The target is a flavin reductase family protein from Alphaproteobacteria.

Here is its sequence: MTPELNSAFKAAMRRLAATVTVLSTTAENGSRHGMTATAVTSVSADPPAVLACVNRSAALHAQLGLGRRLCINLLHCSQQRLSEVFAGGMEGDIRFNEGDWLNNAEGVPYLADAQANIFCEIEALHAYGTHSVCIGRVTSAVCRADVAPLVYQDGTYMCTGPLVE

And here is the starting nanobody, numbered sequentially along its chain: DVQLVESGGGLVQPGGSLRLSCAASGFTFDAYDMGWFRQAPGKEREFIGGINAGRGSTYYAVSVKGRFTISRDNSKNTLYLQMNSLRPEDTAVYYCAAIEYDLFFQDTLKEYWGQGTLVTVSS

Here is the predicted structure of the unmutated complex.
Amino acid sequence: MTPELNSAFKAAMRRLAATVTVLSTTAENGSRHGMTATAVTSVSADPPAVLACVNRSAALHAQLGLGRRLCINLLHCSQQRLSEVFAGGMEGDIRFNEGDWLNNAEGVPYLADAQANIFCEIEALHAYGTHSVCIGRVTSAVCRADVAPLVYQDGTYMCTGPLVE
Amino acid sequence: DVQLVESGGGLVQPGGSLRLSCAASGFTFDAYDMGWFRQAPGKEREFIGGINAGRGSTYYAVSVKGRFTISRDNSKNTLYLQMNSLRPEDTAVYYCAAIEYDLFFQDTLKEYWGQGTLVTVSS
């Protein structure tokens, strides 16, 4: 990829506003893994399914596989700190010391006060370039009553609000 | 040329305090996530805490939370580690690290390390 195309592509992607999530799962050895992700969207209403794009170099990527479970934690706009903690290359279980993390019945970690928790079972994992597209069938979802998602756009975190006029 | 240079290590008694500095040069300091690691003799390097580039959010390992404080002074290109209530198990070589991270693609773009500074807590 040419440097010019790479720069233009990244500049274009900075204009794409995205809801911030933390992906969370448990390794076979019981250790917890999480990472901040913005490339998350719905795939299907029936069956209910979502996708997430995960860099193949990330530690969390090694925990993905068919039949594995994960939680997509949509962050509340008050939770910018958690996004920052789970972003970056300084990974490890110590990041779960930040925030109120619980485990569901299958042992999947989830954030107790998130905007929403979407629990899924991975049904497709397709490598493409630097990332894998991970498609998860939704098995459970829980929402916080107030709707105020954390958004990331052009390197800046923000809340949402209705259009004024 | 990129450099991270730790200083402020030394001998301290249990219960004492010590402030480490990491002087950075050769890159745009305020654009980088920064962190502290330590390695005790015969043990693997341990991540003890970090501070993000953006708003400067901090996070810590359980073993140091409440005792250690990470801060940065972007005007001096310097990262700090304030260590209080020191214990013999805090004896280690302390390293600072700088990471440029692309949140959208979940990608470490650059990673730099210091040479370390020794902290000895005598019991």
């Amino acid at each position: 990829m040419t440097p010019e195309l790479n720069s233009a592509f990244k500049a274009a992607m900075r204009r794409l506003a995205a809801t911030v999530t933390v992906l969370s799962t448990t390794a076979e050895n019981g250790s917890r893994h999480g990472m901040t992700a913005t490339a998350v969207t719905s795939v299907s209403a029936d069956p209910p399914a979502v996708l997430a794009c995960v860099n193949r170099s990330a530690a969390l990527h090694a925990q993905l596989g068919l039949g594995r479970r994960l939680c997509i934690n949509l962050l509340h706009c008050s939770q910018q700190r958690l996004s920052e903690v789970f972003a970056g290359g300084m990974e490890g279980d110590i990041r779960f010391n930040e925030g109120d993390w619980l485990n569901n019945a299958e042992g999947v970690p989830y954030l107790a006060d998130a905007q929403a928790n979407i629990f899924c079972e991975i049904e497709a994992l397709h490598a493409y370039g630097t990332h894998s597209v991970c498609i998860g069938r939704v098995t459970s979802a829980v929402c916080r009553a107030d709707v105020a998602p954390l958004v990331y756009q052009d390197g800046t975190y923000m809340c949402t609000g209705p259009l004024v006029e | 040329d990129v450099q991270l240079v730790e200083s402020g290590g030394g001998l301290v008694q249990p219960g004492g305090s010590l402030r480490l500095s990491c002087a950075a040069s050769g890159f745009t300091f305020d654009a980088y996530d920064m962190g502290w690691f330590r390695q005790a003799p015969g043990k693997e390097r341990e991540f003890i805490g970090g501070i993000n580039a953006g708003r400067g959010s901090t996070y810590y390992a359980v073993s140091v939370k409440g005792r250690f404080t990470i801060s940065r002074d972007n005007s001096k290109n310097t990262l700090y580690l304030q260590m209080n209530s020191l214990r013999p198990e805090d004896t280690a070589v302390y390293y600072c690290a700088a990471i440029e991270y692309d949140l959208f693609f979940q990608d470490t773009l650059k990673e730099y390390w210091g040479q370390g500074t020794l902290v000895t807590v005598s019991s």

Every structure we discuss, and every gain, loss or tie, is a computational estimate rather than a measurement.

## Design 1: Y59→H

We begin in the binder's CDR2 with Y59→H, which underperforms the starting nanobody in silico. The tyrosine rests against the target's V85 and E98, while the histidine variant cannot be placed with confidence. A smaller, more polar ring may cover that patch poorly. The starting sequence remains our template, the best design so far.

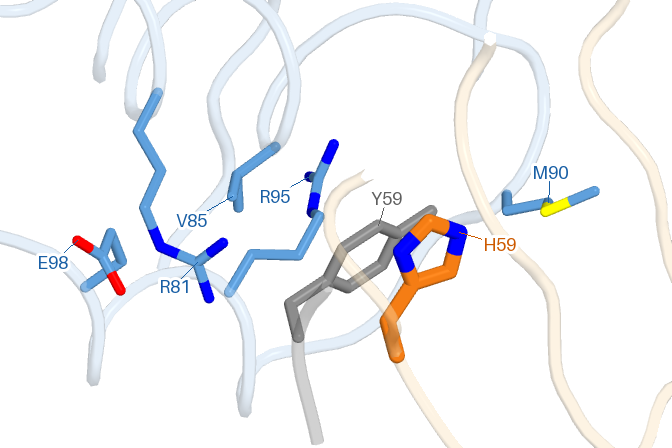
Y59→H near target V85, R95 and E98, with the old side chain gray, the new one orange and target residues blue. In every panel, a dashed line is a polar contact in that particular model; the text goes by what most predictions agree on, which may be fewer bonds.

## Design 2: D107→Y

In CDR3, D107→Y also underperforms the template. The aspartate only grazes target N55 and S57, yet with tyrosine no reliable binding mode emerges. Those light contacts explain little, though a bulky ring may be hard to fit here.

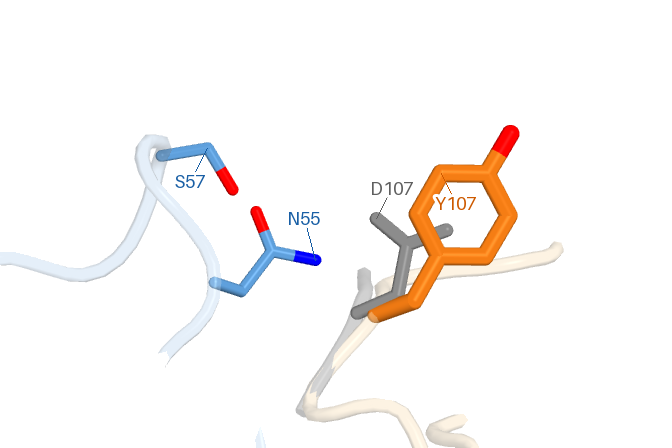
D107→Y beside target N55 and S57.

## Design 3: S57→E

The binder's own S57, in CDR2, comes next, and S57→E underperforms. Serine sits against target E84 and hydrogen-bonds to it, whereas glutamate leaves the complex uncertain. We have replaced a small donor with an acid beside another acid, so repulsion is a likely cause.

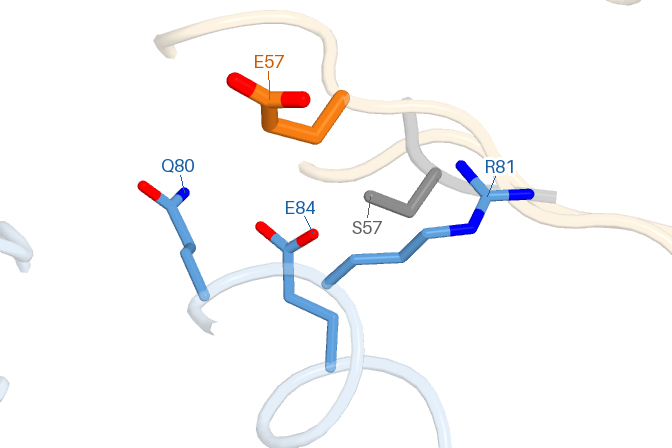
S57→E with target Q80, R81 and E84.

## Design 4: L103→I

With L103→I in CDR3, the design roughly matches the template, which we keep. Both isomers contact target T36, A87 and Y152, suggesting that this site tolerates different hydrophobic shapes. A salt bridge from binder D102 to target K10 disappears without an evident net cost.

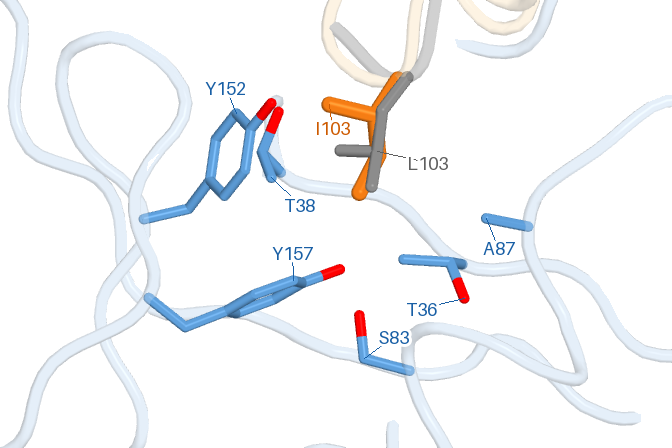
L103→I among target T36, T38, A87 and Y152.

## Design 5: Y59→F

Back in CDR2, Y59→F performs about on a par with the template and is not adopted. Phenylalanine still meets target V85, and touches M90 in place of E98. Set this beside histidine, and the large, hydrophobic ring seems to matter more than tyrosine's hydroxyl.

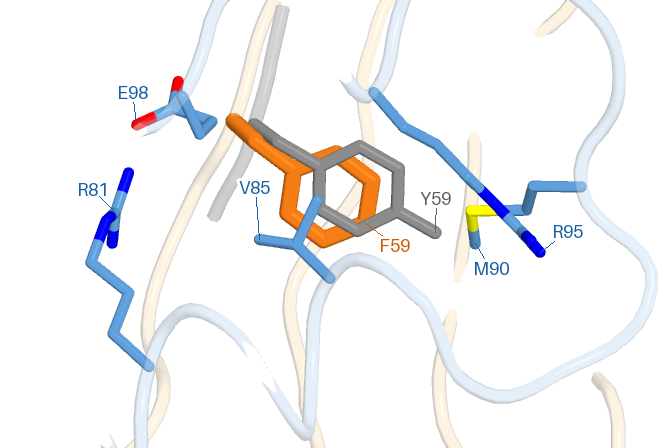
Y59→F with target V85, M90 and E98.

## Design 6: T108→V

The CDR3 substitution T108→V outperforms the template in silico. Threonine just brushes target G89, and valine makes no consistent contact with the target, so the contacts do not explain the gain. Exchanging a hydroxyl for a methyl might favor a useful loop shape, but that is conjecture. This design becomes our template.

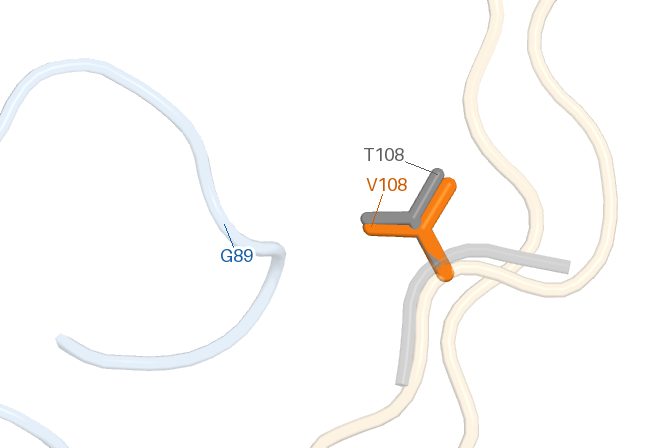
T108→V near target G89.

## Design 7: Y101→K

Staying in CDR3, we find that Y101→K underperforms by a wide margin. Tyrosine lies along target A87, G88 and G89, and lysine yields no convincing complex. With so little side chain, that stretch offers mostly backbone, which probably suits a flat ring better than a flexible, charged chain.

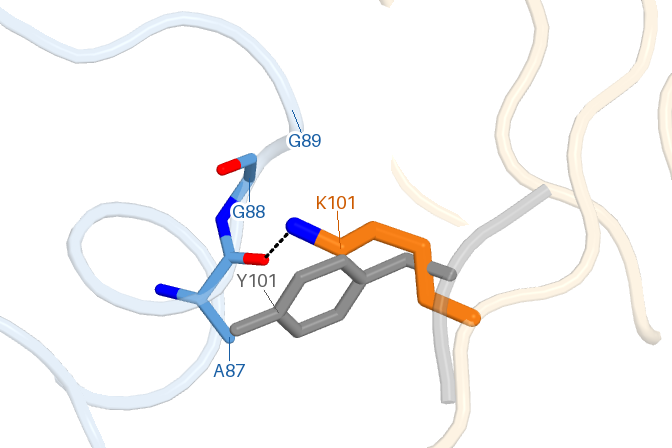
Y101→K alongside target A87, G88 and G89.

## Design 8: Y59→N

Now Y59→N, which greatly underperforms. In the current template, this CDR2 tyrosine spans target V85, R95 and E98; with asparagine, the binder's placement is unresolved. Since phenylalanine is tolerated and histidine is not, the simplest reading is that this patch favors a broad, largely nonpolar side chain.

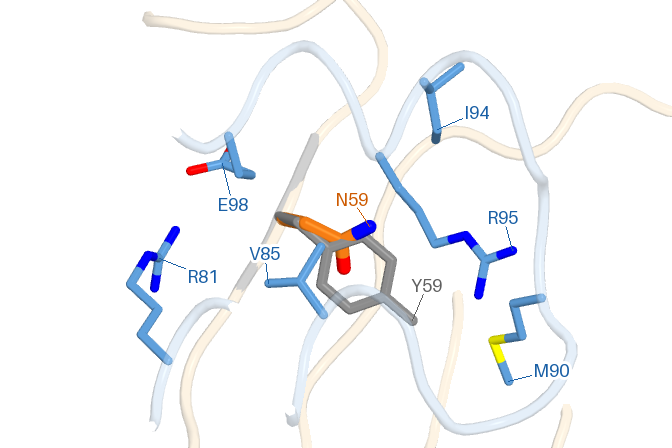
Y59→N laid onto the earlier design's pose, near target V85, I94, R95 and E98.

## Design 9: G35→A

Moving to CDR1, G35→A underperforms the template heavily. Glycine has only a glancing contact with target M90, and adding a methyl group is enough to leave the docking uncertain. There may be no room for a side chain, or the nanobody may need glycine's backbone freedom.

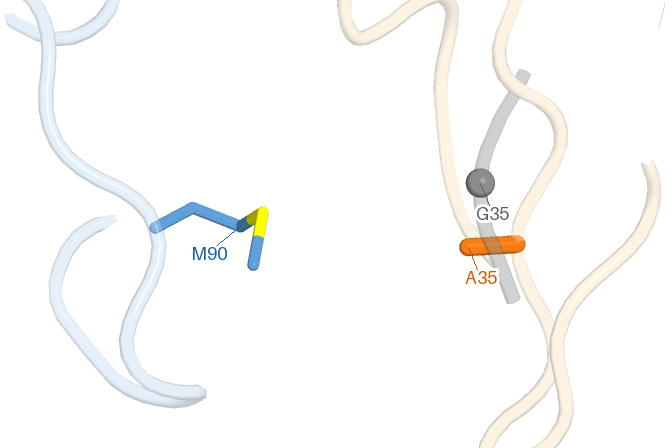
G35→A next to target M90.

## Design 10: G35→T

At the same position, G35→T also underperforms sharply. Where glycine skims target M90, we now have a branched, polar residue and no dependable model of the complex. Polar and nonpolar replacements fare alike, which points toward size or backbone geometry as the constraint.

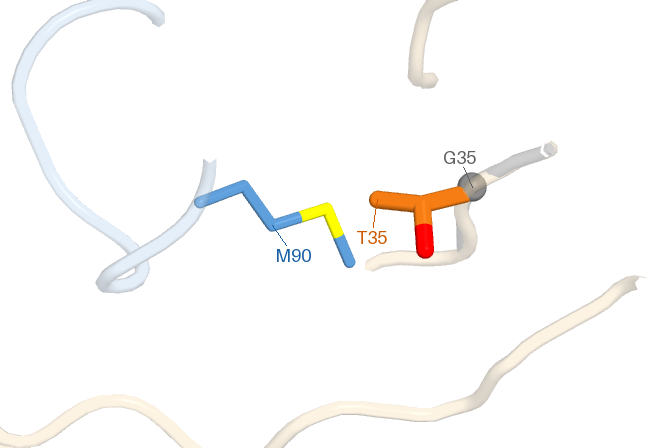
G35→T laid onto the earlier design's pose, beside target M90.

## Design 11: Q106→F

When we make Q106→F in CDR3, the design underperforms severely in silico. Glutamine leans on target M35 and hydrogen-bonds to the backbone of C53 and N55, while its own backbone also bonds to N55. The phenylalanine variant finds no trustworthy pose. Its ring cannot replace the amide's hydrogen bonds, which plausibly anchor this loop to the target's strand.

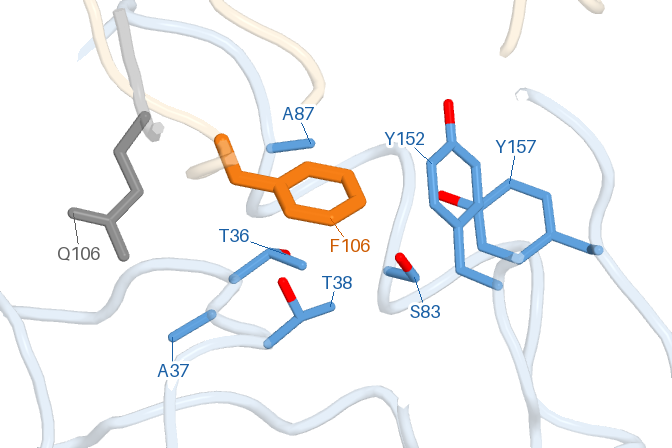
Q106→F with target T36, A37, T38, Y152 and Y157.

## Design 12: N52→S

In CDR2, N52→S outperforms the template. Both residues touch target E84, but asparagine hydrogen-bonds to its backbone, and serine to its side chain. A short hydroxyl may be better placed to engage that carboxylate, as binder S57 does. We carry S52 forward with V108.

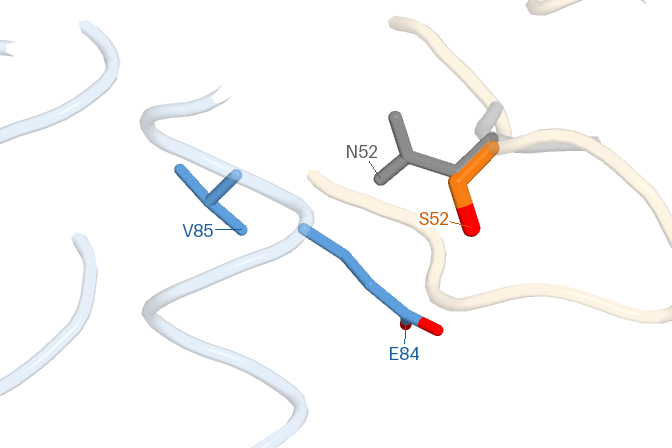
N52→S beside target E84 and V85.

## Design 13: D33→N

The CDR1 substitution D33→N outperforms the template by a large margin in silico. Aspartate scarcely reaches target M90, whereas asparagine settles against G88 and hydrogen-bonds to the backbone of A87 and G88. An amide can donate to backbone carbonyls, as a charged carboxylate cannot, and that probably contributes to the gain.

Elsewhere, the backbone of binder Y60 gains a hydrogen bond to target N97, binder L103 picks up contact with A87, and binder Y101 loses contact with G88. N33 joins the template.

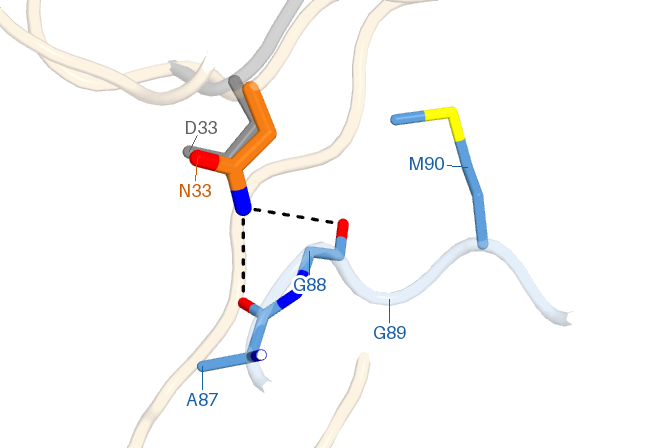
D33→N with target A87, G88, G89 and M90.

## Design 14: L103→V

Returning to CDR3, L103→V comes out about even, so leucine stays. Leucine here reaches target T36, T38, A87 and Y152, and the shorter valine keeps only Y152. As with isoleucine, the exact shape of this aliphatic side chain appears to matter little.

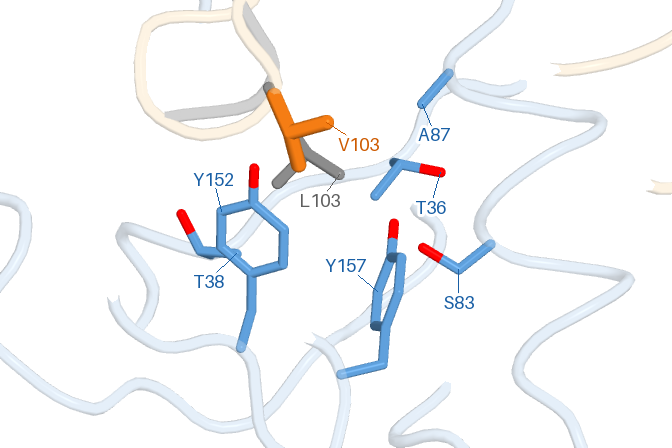
L103→V among target T36, T38, A87 and Y152.

## Design 15: N33→E

N33→E, in CDR1, roughly ties with the template. Glutamate trades asparagine's bonds to target A87 and G88 for a hydrogen bond to the G89 backbone, contacts G88 and M90, and forms a salt bridge with R95. Binder Y59 and K65 gain hydrogen bonds to target R95 and the N97 backbone, respectively, and binder Y101 touches G88 again. Against that, binder S52 loses its bond to E84, and binder F104 its contact with Y152.

So a negative charge is acceptable here, perhaps because glutamate reaches partners that aspartate cannot. We keep N33.

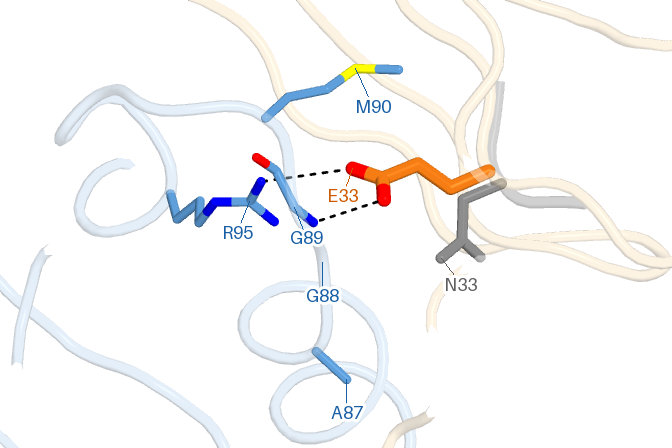
N33→E near target G88, G89, M90 and R95.

## Design 16: N33→H

With N33→H, the design strongly underperforms the template. Histidine still touches target G88, but the hydrogen bonds to the target backbone are gone. Binder Y101 regains contact with G88, while binder L103 loses A87. Asparagine and glutamate both bond to this stretch of backbone, and aspartate and histidine do not, which may be what separates them.

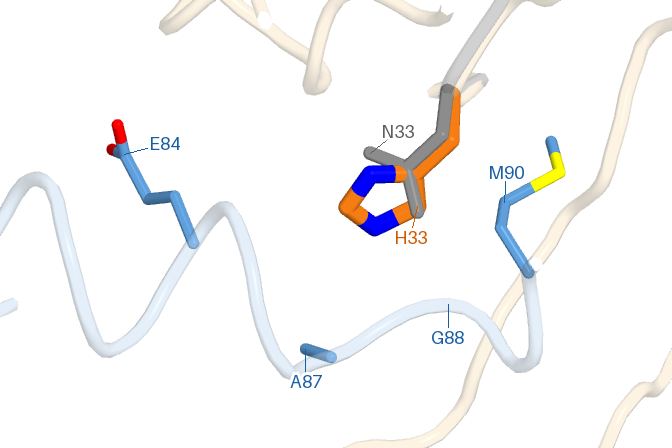
N33→H with target E84, A87, G88 and M90.

## What this target wants from a binder

The best overall is design 13, carrying D33→N/N52→S/T108→V. It far outperforms the starting nanobody in silico, and its interface is predicted with confidence.

Here is its sequence: DVQLVESGGGLVQPGGSLRLSCAASGFTFDAYNMGWFRQAPGKEREFIGGISAGRGSTYYAVSVKGRFTISRDNSKNTLYLQMNSLRPEDTAVYYCAAIEYDLFFQDVLKEYWGQGTLVTVSS

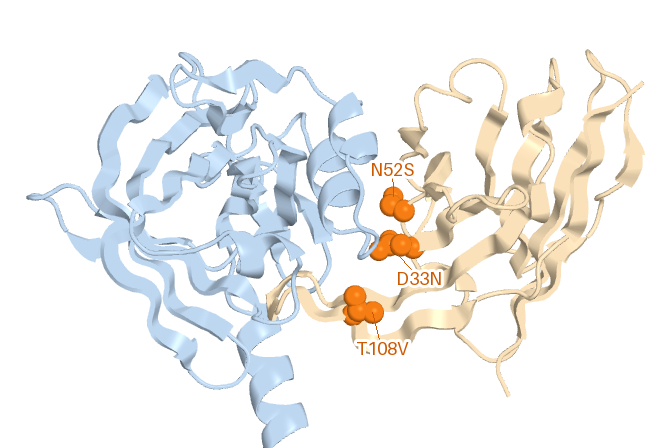
The whole final complex, with the target pale blue, the binder pale orange and the side chains of D33→N/N52→S/T108→V as orange spheres.

So what do the predictions favor? First, well-placed hydrogen bonds. Binder position 33 does best with asparagine or glutamate, reaching the target backbone from A87 to G89. Serines at 52 and 57 suit target E84, and glutamine at 106 suits the backbone of target C53 and N55.

Second, they favor rings and hydrophobic surfaces: tyrosine or phenylalanine at binder 59 over target V85, tyrosine at 101 against target A87 and G89, and leucine, isoleucine or valine at 103 beside target Y152. Valine is preferred to threonine at 108, for reasons the contacts leave open. Binder F37 and F47 on target M90, F104 and F105 in CDR3, and the salt bridge from binder K65 to target E98 also support the modelled interface, though no substitution tests them.

Finally, the predictions argue against smaller polar residues at binder 59, an acid at 57, lysine at 101, histidine at 33, and bulky rings at 106 or 107. At position 35, where even alanine is costly, they favor leaving the glycine alone.